# Mutating an antibody Fv against a Jiella RelE/ParE family toxin

The target is a RelE/ParE family toxin from a type II toxin-antitoxin system of Jiella: MDVVFLPRALADLGWFRRYYEQIFPDGALKARLQFEKTHQTLRDHPFAGRQAEENTREIVLGRTPFMFVYVVRNDRVEIIRVWDQRAGRSEDWP

The starting Fv, with its heavy chain (HC) and light chain (LC) each numbered sequentially, is: VH: EVQLVQSGAEVKKPGASVKVSCKASGFDDGIALFHWVRQRPGQGLEWIGWIDPDYRGKMFDPKFQGKARITVDASISTAYLELSRLRSDDTAVYYCSRFSLLYWGQGTLVTVSS VL: AVVMTQTPLSLPVTLGQPASISCKSSQSLQFRDGYNFLNWFQQRPGQSPKRLIYLASKRDSGVPDRFSGSGSGTDFTLKISRVEAEDLGVYYCWQDFTGLFTFGQGTKLEIK

Modelled complex:
Amino acid sequence: MDVVFLPRALADLGWFRRYYEQIFPDGALKARLQFEKTHQTLRDHPFAGRQAEENTREIVLGRTPFMFVYVVRNDRVEIIRVWDQRAGRSEDWP
Amino acid sequence: EVQLVQSGAEVKKPGASVKVSCKASGFDDGIALFHWVRQRPGQGLEWIGWIDPDYRGKMFDPKFQGKARITVDASISTAYLELSRLRSDDTAVYYCSRFSLLYWGQGTLVTVSS
Amino acid sequence: AVVMTQTPLSLPVTLGQPASISCKSSQSLQFRDGYNFLNWFQQRPGQSPKRLIYLASKRDSGVPDRFSGSGSGTDFTLKISRVEAEDLGVYYCWQDFTGLFTFGQGTKLEIK
Repeated sequence: MDVVFLPRALADLGWFRRYYEQIFPDGALKARLQFEKTHQTLRDHPFAGRQAEENTREIVLGRTPFMFVYVVRNDRVEIIRVWDQRAGRSEDWP
Repeated sequence: EVQLVQSGAEVKKPGASVKVSCKASGFDDGIALFHWVRQRPGQGLEWIGWIDPDYRGKMFDPKFQGKARITVDASISTAYLELSRLRSDDTAVYYCSRFSLLYWGQGTLVTVSS
Repeated sequence: AVVMTQTPLSLPVTLGQPASISCKSSQSLQFRDGYNFLNWFQQRPGQSPKRLIYLASKRDSGVPDRFSGSGSGTDFTLKISRVEAEDLGVYYCWQDFTGLFTFGQGTKLEIK
């Protein structure tokens, strides 16, 4: 099943990359590997993430603070957020 | 040695397109974005956009939306900036950059004149 | 879009004297844990830009310690403790806090 990033998640990707470019560069390689693994997991197993509110699902990028928030459509997985789990706020990060 | 090497200068007529390349070498398994930055003659720096080399996610400054197209060929570690429907005010040096603009290419002068 | 305003736009200097450049953003660049996503760049005549400072105050490797960055939120400063001839050029601030990144207008550092 195809996995696509919606516009808000594309901005979150920019933050995910910048976090590992500036704040925690030592974790960058492992974070990339976890991102790729989780992306592939959603291609193969769209329902692998836990069910959350409003028909969304969540899957943690293992050993990172980040998760995908996504929706399963008939023909694809739509990632709506790449979310930092430590943020419990109503405002987006950059 | 970390390097970003850009393609050579281009001279174009109004209405044409141009494609600038940026080859990255010496980066260890980098997850860093490729950025493009413009500098028109005698003016400041303008961020154009970035591309994620793994997933092809992109973000553009609104004034370049529809003007600029950013692509990557990960197999040769090369990013591309394509500018369409060139006008004289697109004359500028175009830079590629990586790691939150830590590393810079040498710049590519694109001249648009009739 | 976040507007970055540098002052002054032109800064005449005497070699050996200090210089200070201000950068103000139209919204806070401060994130949790106190990180401020503000960078400073130097561009010498005829050269590509070079990053000097990231996260408002951290010097990149190889940047002389006469350069320092400070500030938080919306107000940031780049200081040069003693200007040398190789410091002449244009200095830019740049925010990479939001998804749409923006440069300041630049400050030209030139001999009086």

All structures and binding effects described here are computed predictions, not laboratory measurements.

## 1. HC D54E

HC D54, in CDR-H2, forms salt bridges with target R17 and R32 while lying near the like charge of target E36. The mutation lengthens this acidic side chain, and predicted affinity rises.

Glutamate keeps both bridges and remains near E36. Elsewhere, HC Y55 gains contact with target L13, and LC R32 loses its bridge to target D84. The extra reach may let the loop settle more comfortably while holding the arginines. This variant becomes the baseline.

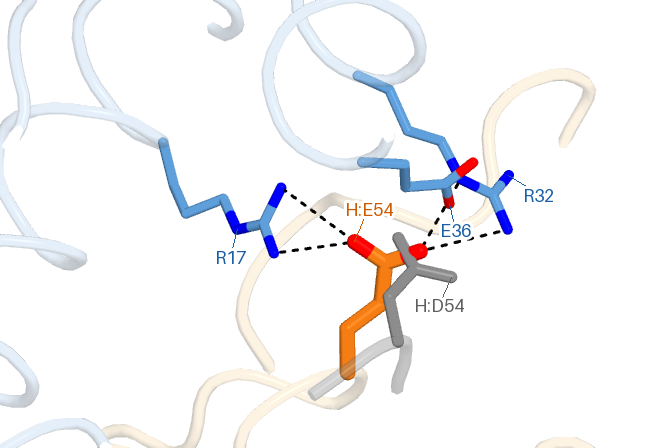
HC D54E beside target R17, R32 and E36, with the old side chain gray, the new one orange and target residues blue. Here and below, any dashes link polar atoms that lie close in one sampled model; the text counts only contacts that most of the models share.

## 2. HC S100G

HC S100, in CDR-H3, hydrogen-bonds to target E21 and Q22 through its side chain and to E21 through its backbone. The glycine variant has far lower predicted affinity than the baseline.

No reliable bound arrangement emerges, so its contacts are unknown. Losing the hydroxyl and loosening the loop are both plausible causes. Serine stays.

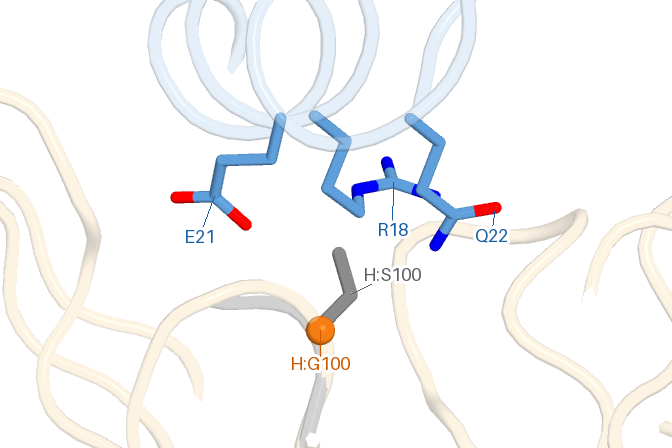
HC S100G overlaid on the earlier pose, with target R18, E21 and Q22.

## 3. HC Y55D

HC Y55, in CDR-H2, rests against target F5, L13 and F35. Think of its replacement by aspartate as a large downgrade to predicted binding.

The variant cannot be placed on the target with confidence. A short, charged side chain probably suits this hydrophobic patch poorly, since burying a carboxylate without a partner is costly. The baseline keeps tyrosine.

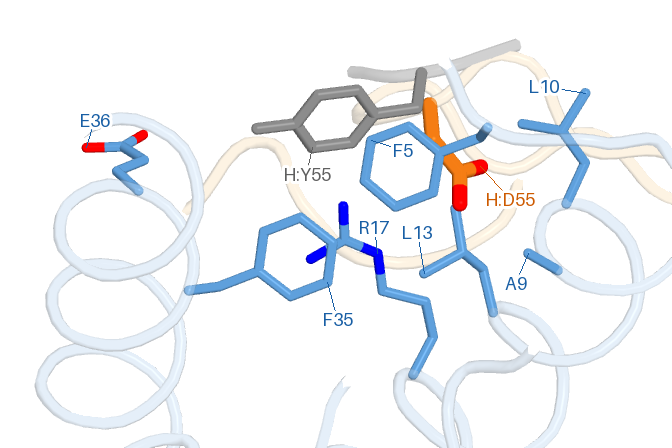
HC Y55D overlaid on the earlier pose, near target F5, L13 and F35.

## 4. LC F37W

LC F37, in CDR-L1, contacts target W15 and I23. Tryptophan enlarges the ring system, and modelled affinity rises.

The indole retains both neighbors and also reaches target R18 and Q22. It likely fills space along the helix that phenylalanine leaves open. LC F37W joins the baseline.

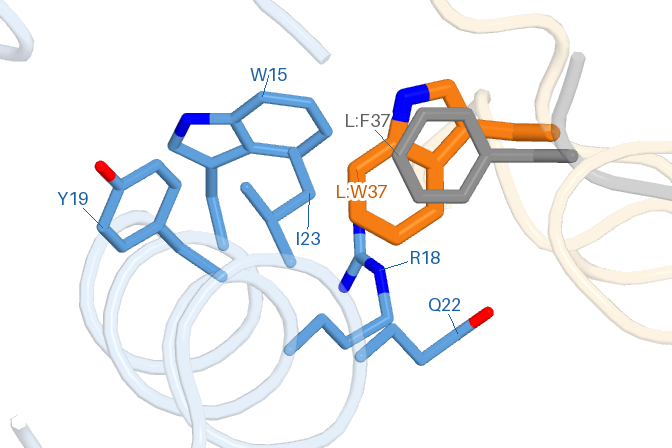
LC F37W among target W15, R18, Y19, Q22 and I23.

## 5. LC Y54L

LC Y54 is a framework residue lying against target Q22. With leucine here, computed affinity is far below the baseline's.

Leucine still meets Q22, so the contacts do not explain the drop. Its branched, nonpolar side chain might fit the surroundings less well, but that is conjecture. The mutation is dropped.

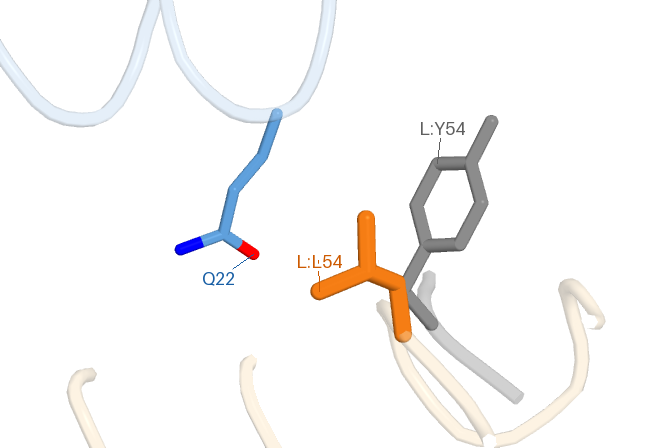
LC Y54L next to target Q22.

## 6. HC G57Y

HC G57, in CDR-H2, only grazes target L10. Installing tyrosine amounts to a major downgrade in expected binding.

The new ring contacts target F5, L10 and L13, and HC I31 gains contact with target R17. However, HC Y55 loses F5 and L13, and a salt bridge between LC D33 and target R86 disappears. The added bulk seems to displace a neighbor from a patch it already covers well. Glycine remains.

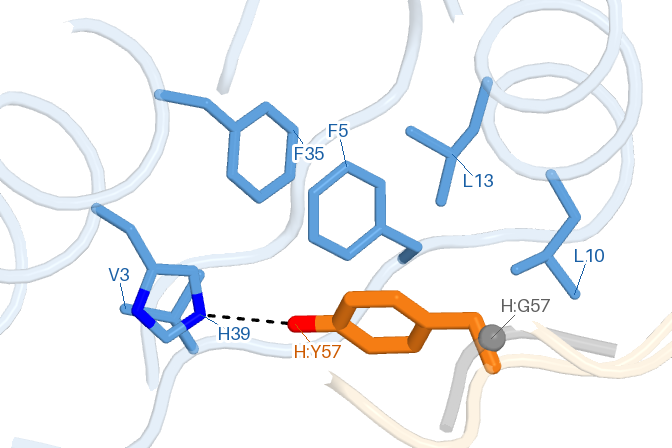
HC G57Y near target F5, L10 and L13, with the old binder overlaid on the new pose.

## 7. LC N39P

LC N39, in CDR-L1, makes marginal contact with target Q22. Proline takes its place, and predicted affinity holds steady.

Proline has no persistent target contact, while HC Y55 picks up target H39. The asparagine apparently contributes little to the interface. The baseline is unchanged.

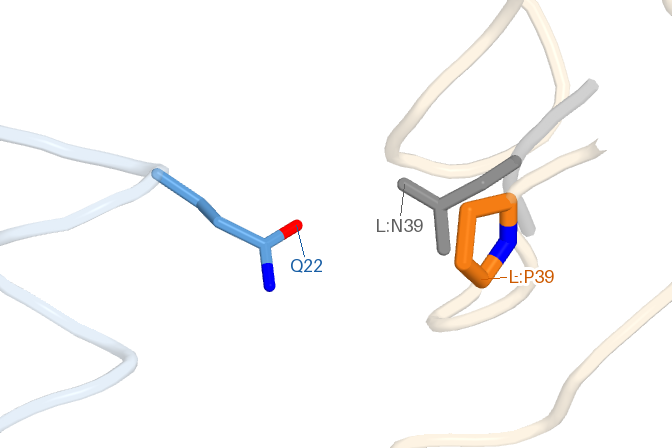
LC N39P with target Q22.

## 8. HC F99Y

HC F99, in CDR-H3, leans on target E21. The tyrosine variant, which adds a hydroxyl, is similar to the baseline in modelled affinity.

The ring still meets E21, and the hydroxyl finds no new hydrogen bond to the target, which may be why it adds nothing. Phenylalanine is retained.

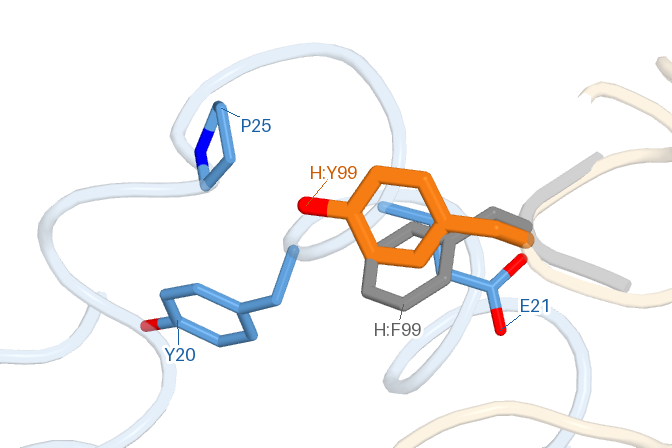
HC F99Y beside target Y20, E21 and P25.

## 9. HC A32S

HC A32, in CDR-H1, also sits against target E21. Think of serine here as an upgrade to predicted binding.

Serine makes the same contact without a new hydrogen bond to the target, leaving the gain unexplained. A small polar group may simply be a better neighbor for the carboxylate. HC A32S is carried forward.

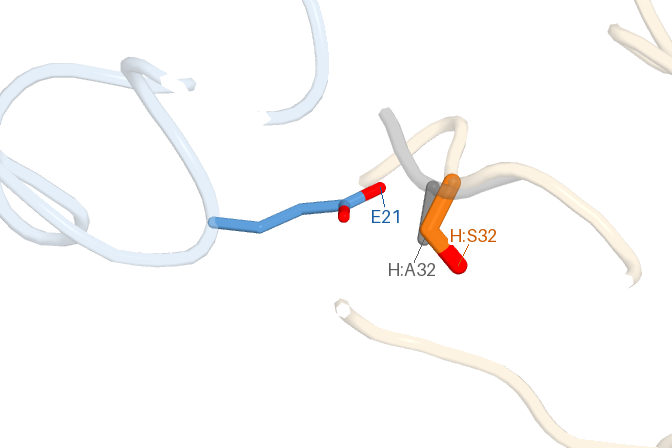
HC A32S next to target E21.

## 10. LC L55D

LC L55, in CDR-L2, nestles against target Q22 and I23. The mutation swaps its hydrocarbon side chain for an acid, and computed affinity falls sharply.

Aspartate holds no lasting target contact. LC F31 also loses target R86 and A87, and LC D96 loses its packing against target R18. New contacts from HC I31 to target R17 and from LC F97 to target P94 evidently do not compensate. A charge probably cannot replace nonpolar cover for I23, so leucine stays.

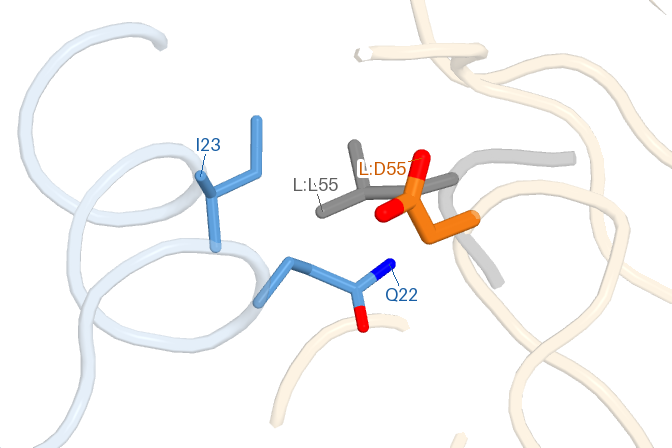
LC L55D with target Q22 and I23.

## 11. HC G57I

The CDR-H2 glycine that brushes target L10 now becomes isoleucine. This variant's predicted affinity is far lower than the baseline's.

Its placement is too uncertain for contacts to be read. Together with HC G57Y, it suggests that this position has little room for bulk or needs glycine's backbone freedom. The mutation is set aside.

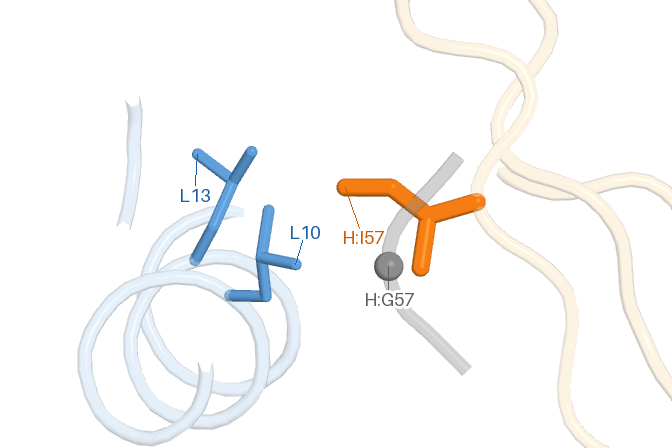
HC G57I near target L10 and L13.

## 12. HC F99P

Proline replaces the CDR-H3 phenylalanine that adjoins target E21. The change is a steep downgrade to modelled binding.

Proline still touches E21, but the backbone hydrogen bonds to it from HC L33 and HC S100 vanish, as does its contact with HC S32. Hydrogen bonds appear from HC I31 to target R17 and from LC R32 to target A87. Proline's constrained backbone likely distorts the cradle around E21. The baseline stands.

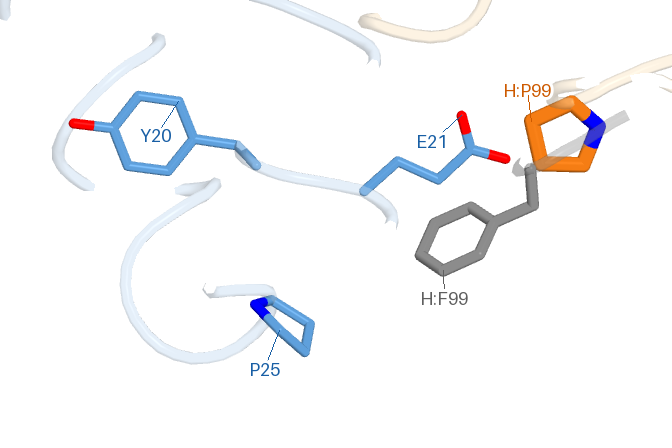
HC F99P beside target Y20, E21 and P25.

## 13. HC F99I

The same phenylalanine beside target E21 is exchanged for isoleucine, and expected affinity stays level.

Isoleucine only skims E21, yet the surrounding hydrogen bonds survive. Read alongside tyrosine and proline, this suggests that backbone shape matters more here than an aromatic ring. The mutation is not adopted.

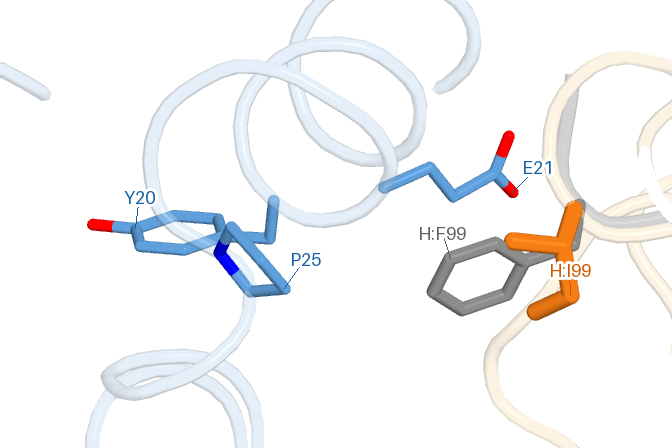
HC F99I with target Y20, E21 and P25.

## 14. LC Y54N

In the current baseline, framework residue LC Y54 touches target Q22 only lightly. The asparagine variant has about the same predicted affinity.

Asparagine keeps that faint contact. LC R32 gains a hydrogen bond to the backbone of target A87, while LC F31 loses target R86. Given the leucine result, the position may prefer a polar group without requiring a ring, although the two trials use different baselines. Tyrosine stays.

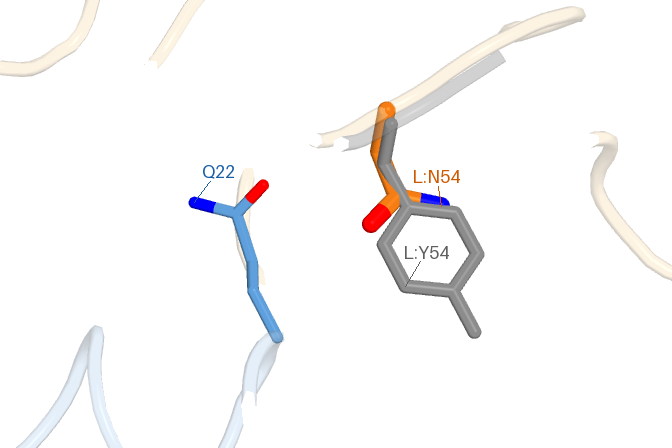
LC Y54N next to target Q22.

## 15. LC G99D and LC F101Q

Both positions lie in CDR-L3, where LC G99 has no stable target contact and LC F101 lies against target R18. Think of the pair of mutations as an upgrade to computed binding.

LC D99 forms a salt bridge with target R8, while LC Q101 scarcely reaches R18. HC M59 gains contact with target A11, and LC F97 loses its backbone hydrogen bond to R18. The new charge pair is a plausible cause, but neither mutation is tested alone, so credit cannot be assigned. Both are kept.

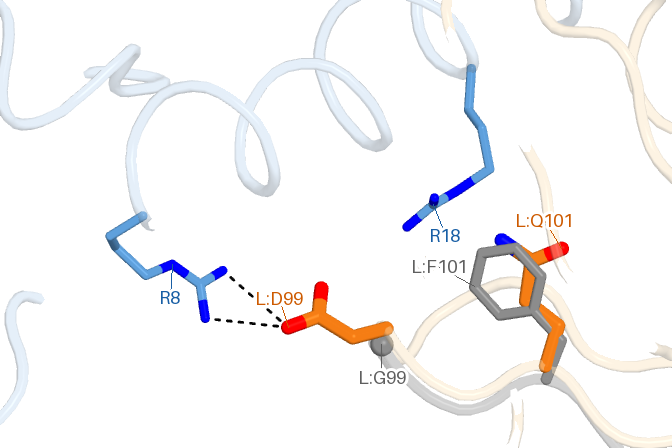
LC G99D and LC F101Q with target R8 and R18.

## What the target wants from a binder

The best design combines HC A32S, HC D54E, LC F37W, LC G99D and LC F101Q. It is predicted to bind far better than the starting Fv, with a confidently modelled interface.

Its sequence is: VH: EVQLVQSGAEVKKPGASVKVSCKASGFDDGISLFHWVRQRPGQGLEWIGWIDPEYRGKMFDPKFQGKARITVDASISTAYLELSRLRSDDTAVYYCSRFSLLYWGQGTLVTVSS VL: AVVMTQTPLSLPVTLGQPASISCKSSQSLQFRDGYNWLNWFQQRPGQSPKRLIYLASKRDSGVPDRFSGSGSGTDFTLKISRVEAEDLGVYYCWQDFTDLQTFGQGTKLEIK

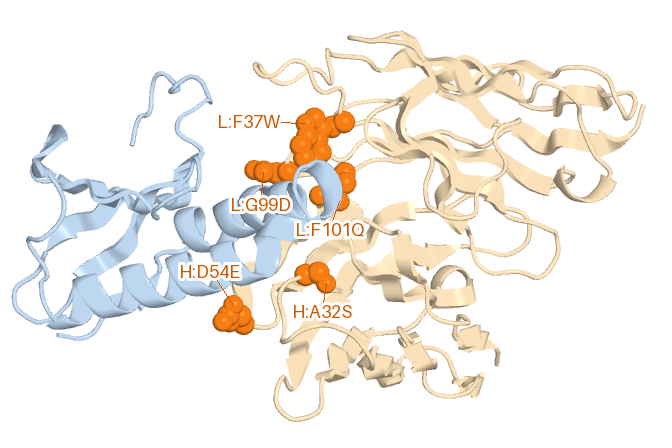
The final complex, with the target pale blue, the binder pale orange and the mutated side chains as orange spheres.

The predictions favor acidic side chains facing the arginines of this largely helical site. HC D52 and HC E54 meet target R17, with HC E54 also reaching target R32. LC D33 pairs with target R86, and LC D99 with target R8.

Around target E21 and Q22, they favor small polar residues, namely serine at HC 32 and HC 100, and intact backbone hydrogen bonds. The nonpolar patches call for larger partners: HC Y55 over target F5, L13 and F35, LC W37 between target W15 and I23, and LC L55 beside I23.

There is latitude for tyrosine or isoleucine at HC 99, proline at LC 39 and asparagine at LC 54. The predictions disfavor aspartate against the hydrophobic patches, bulk at HC 57, proline at HC 99, glycine at HC 100 and leucine at LC 54.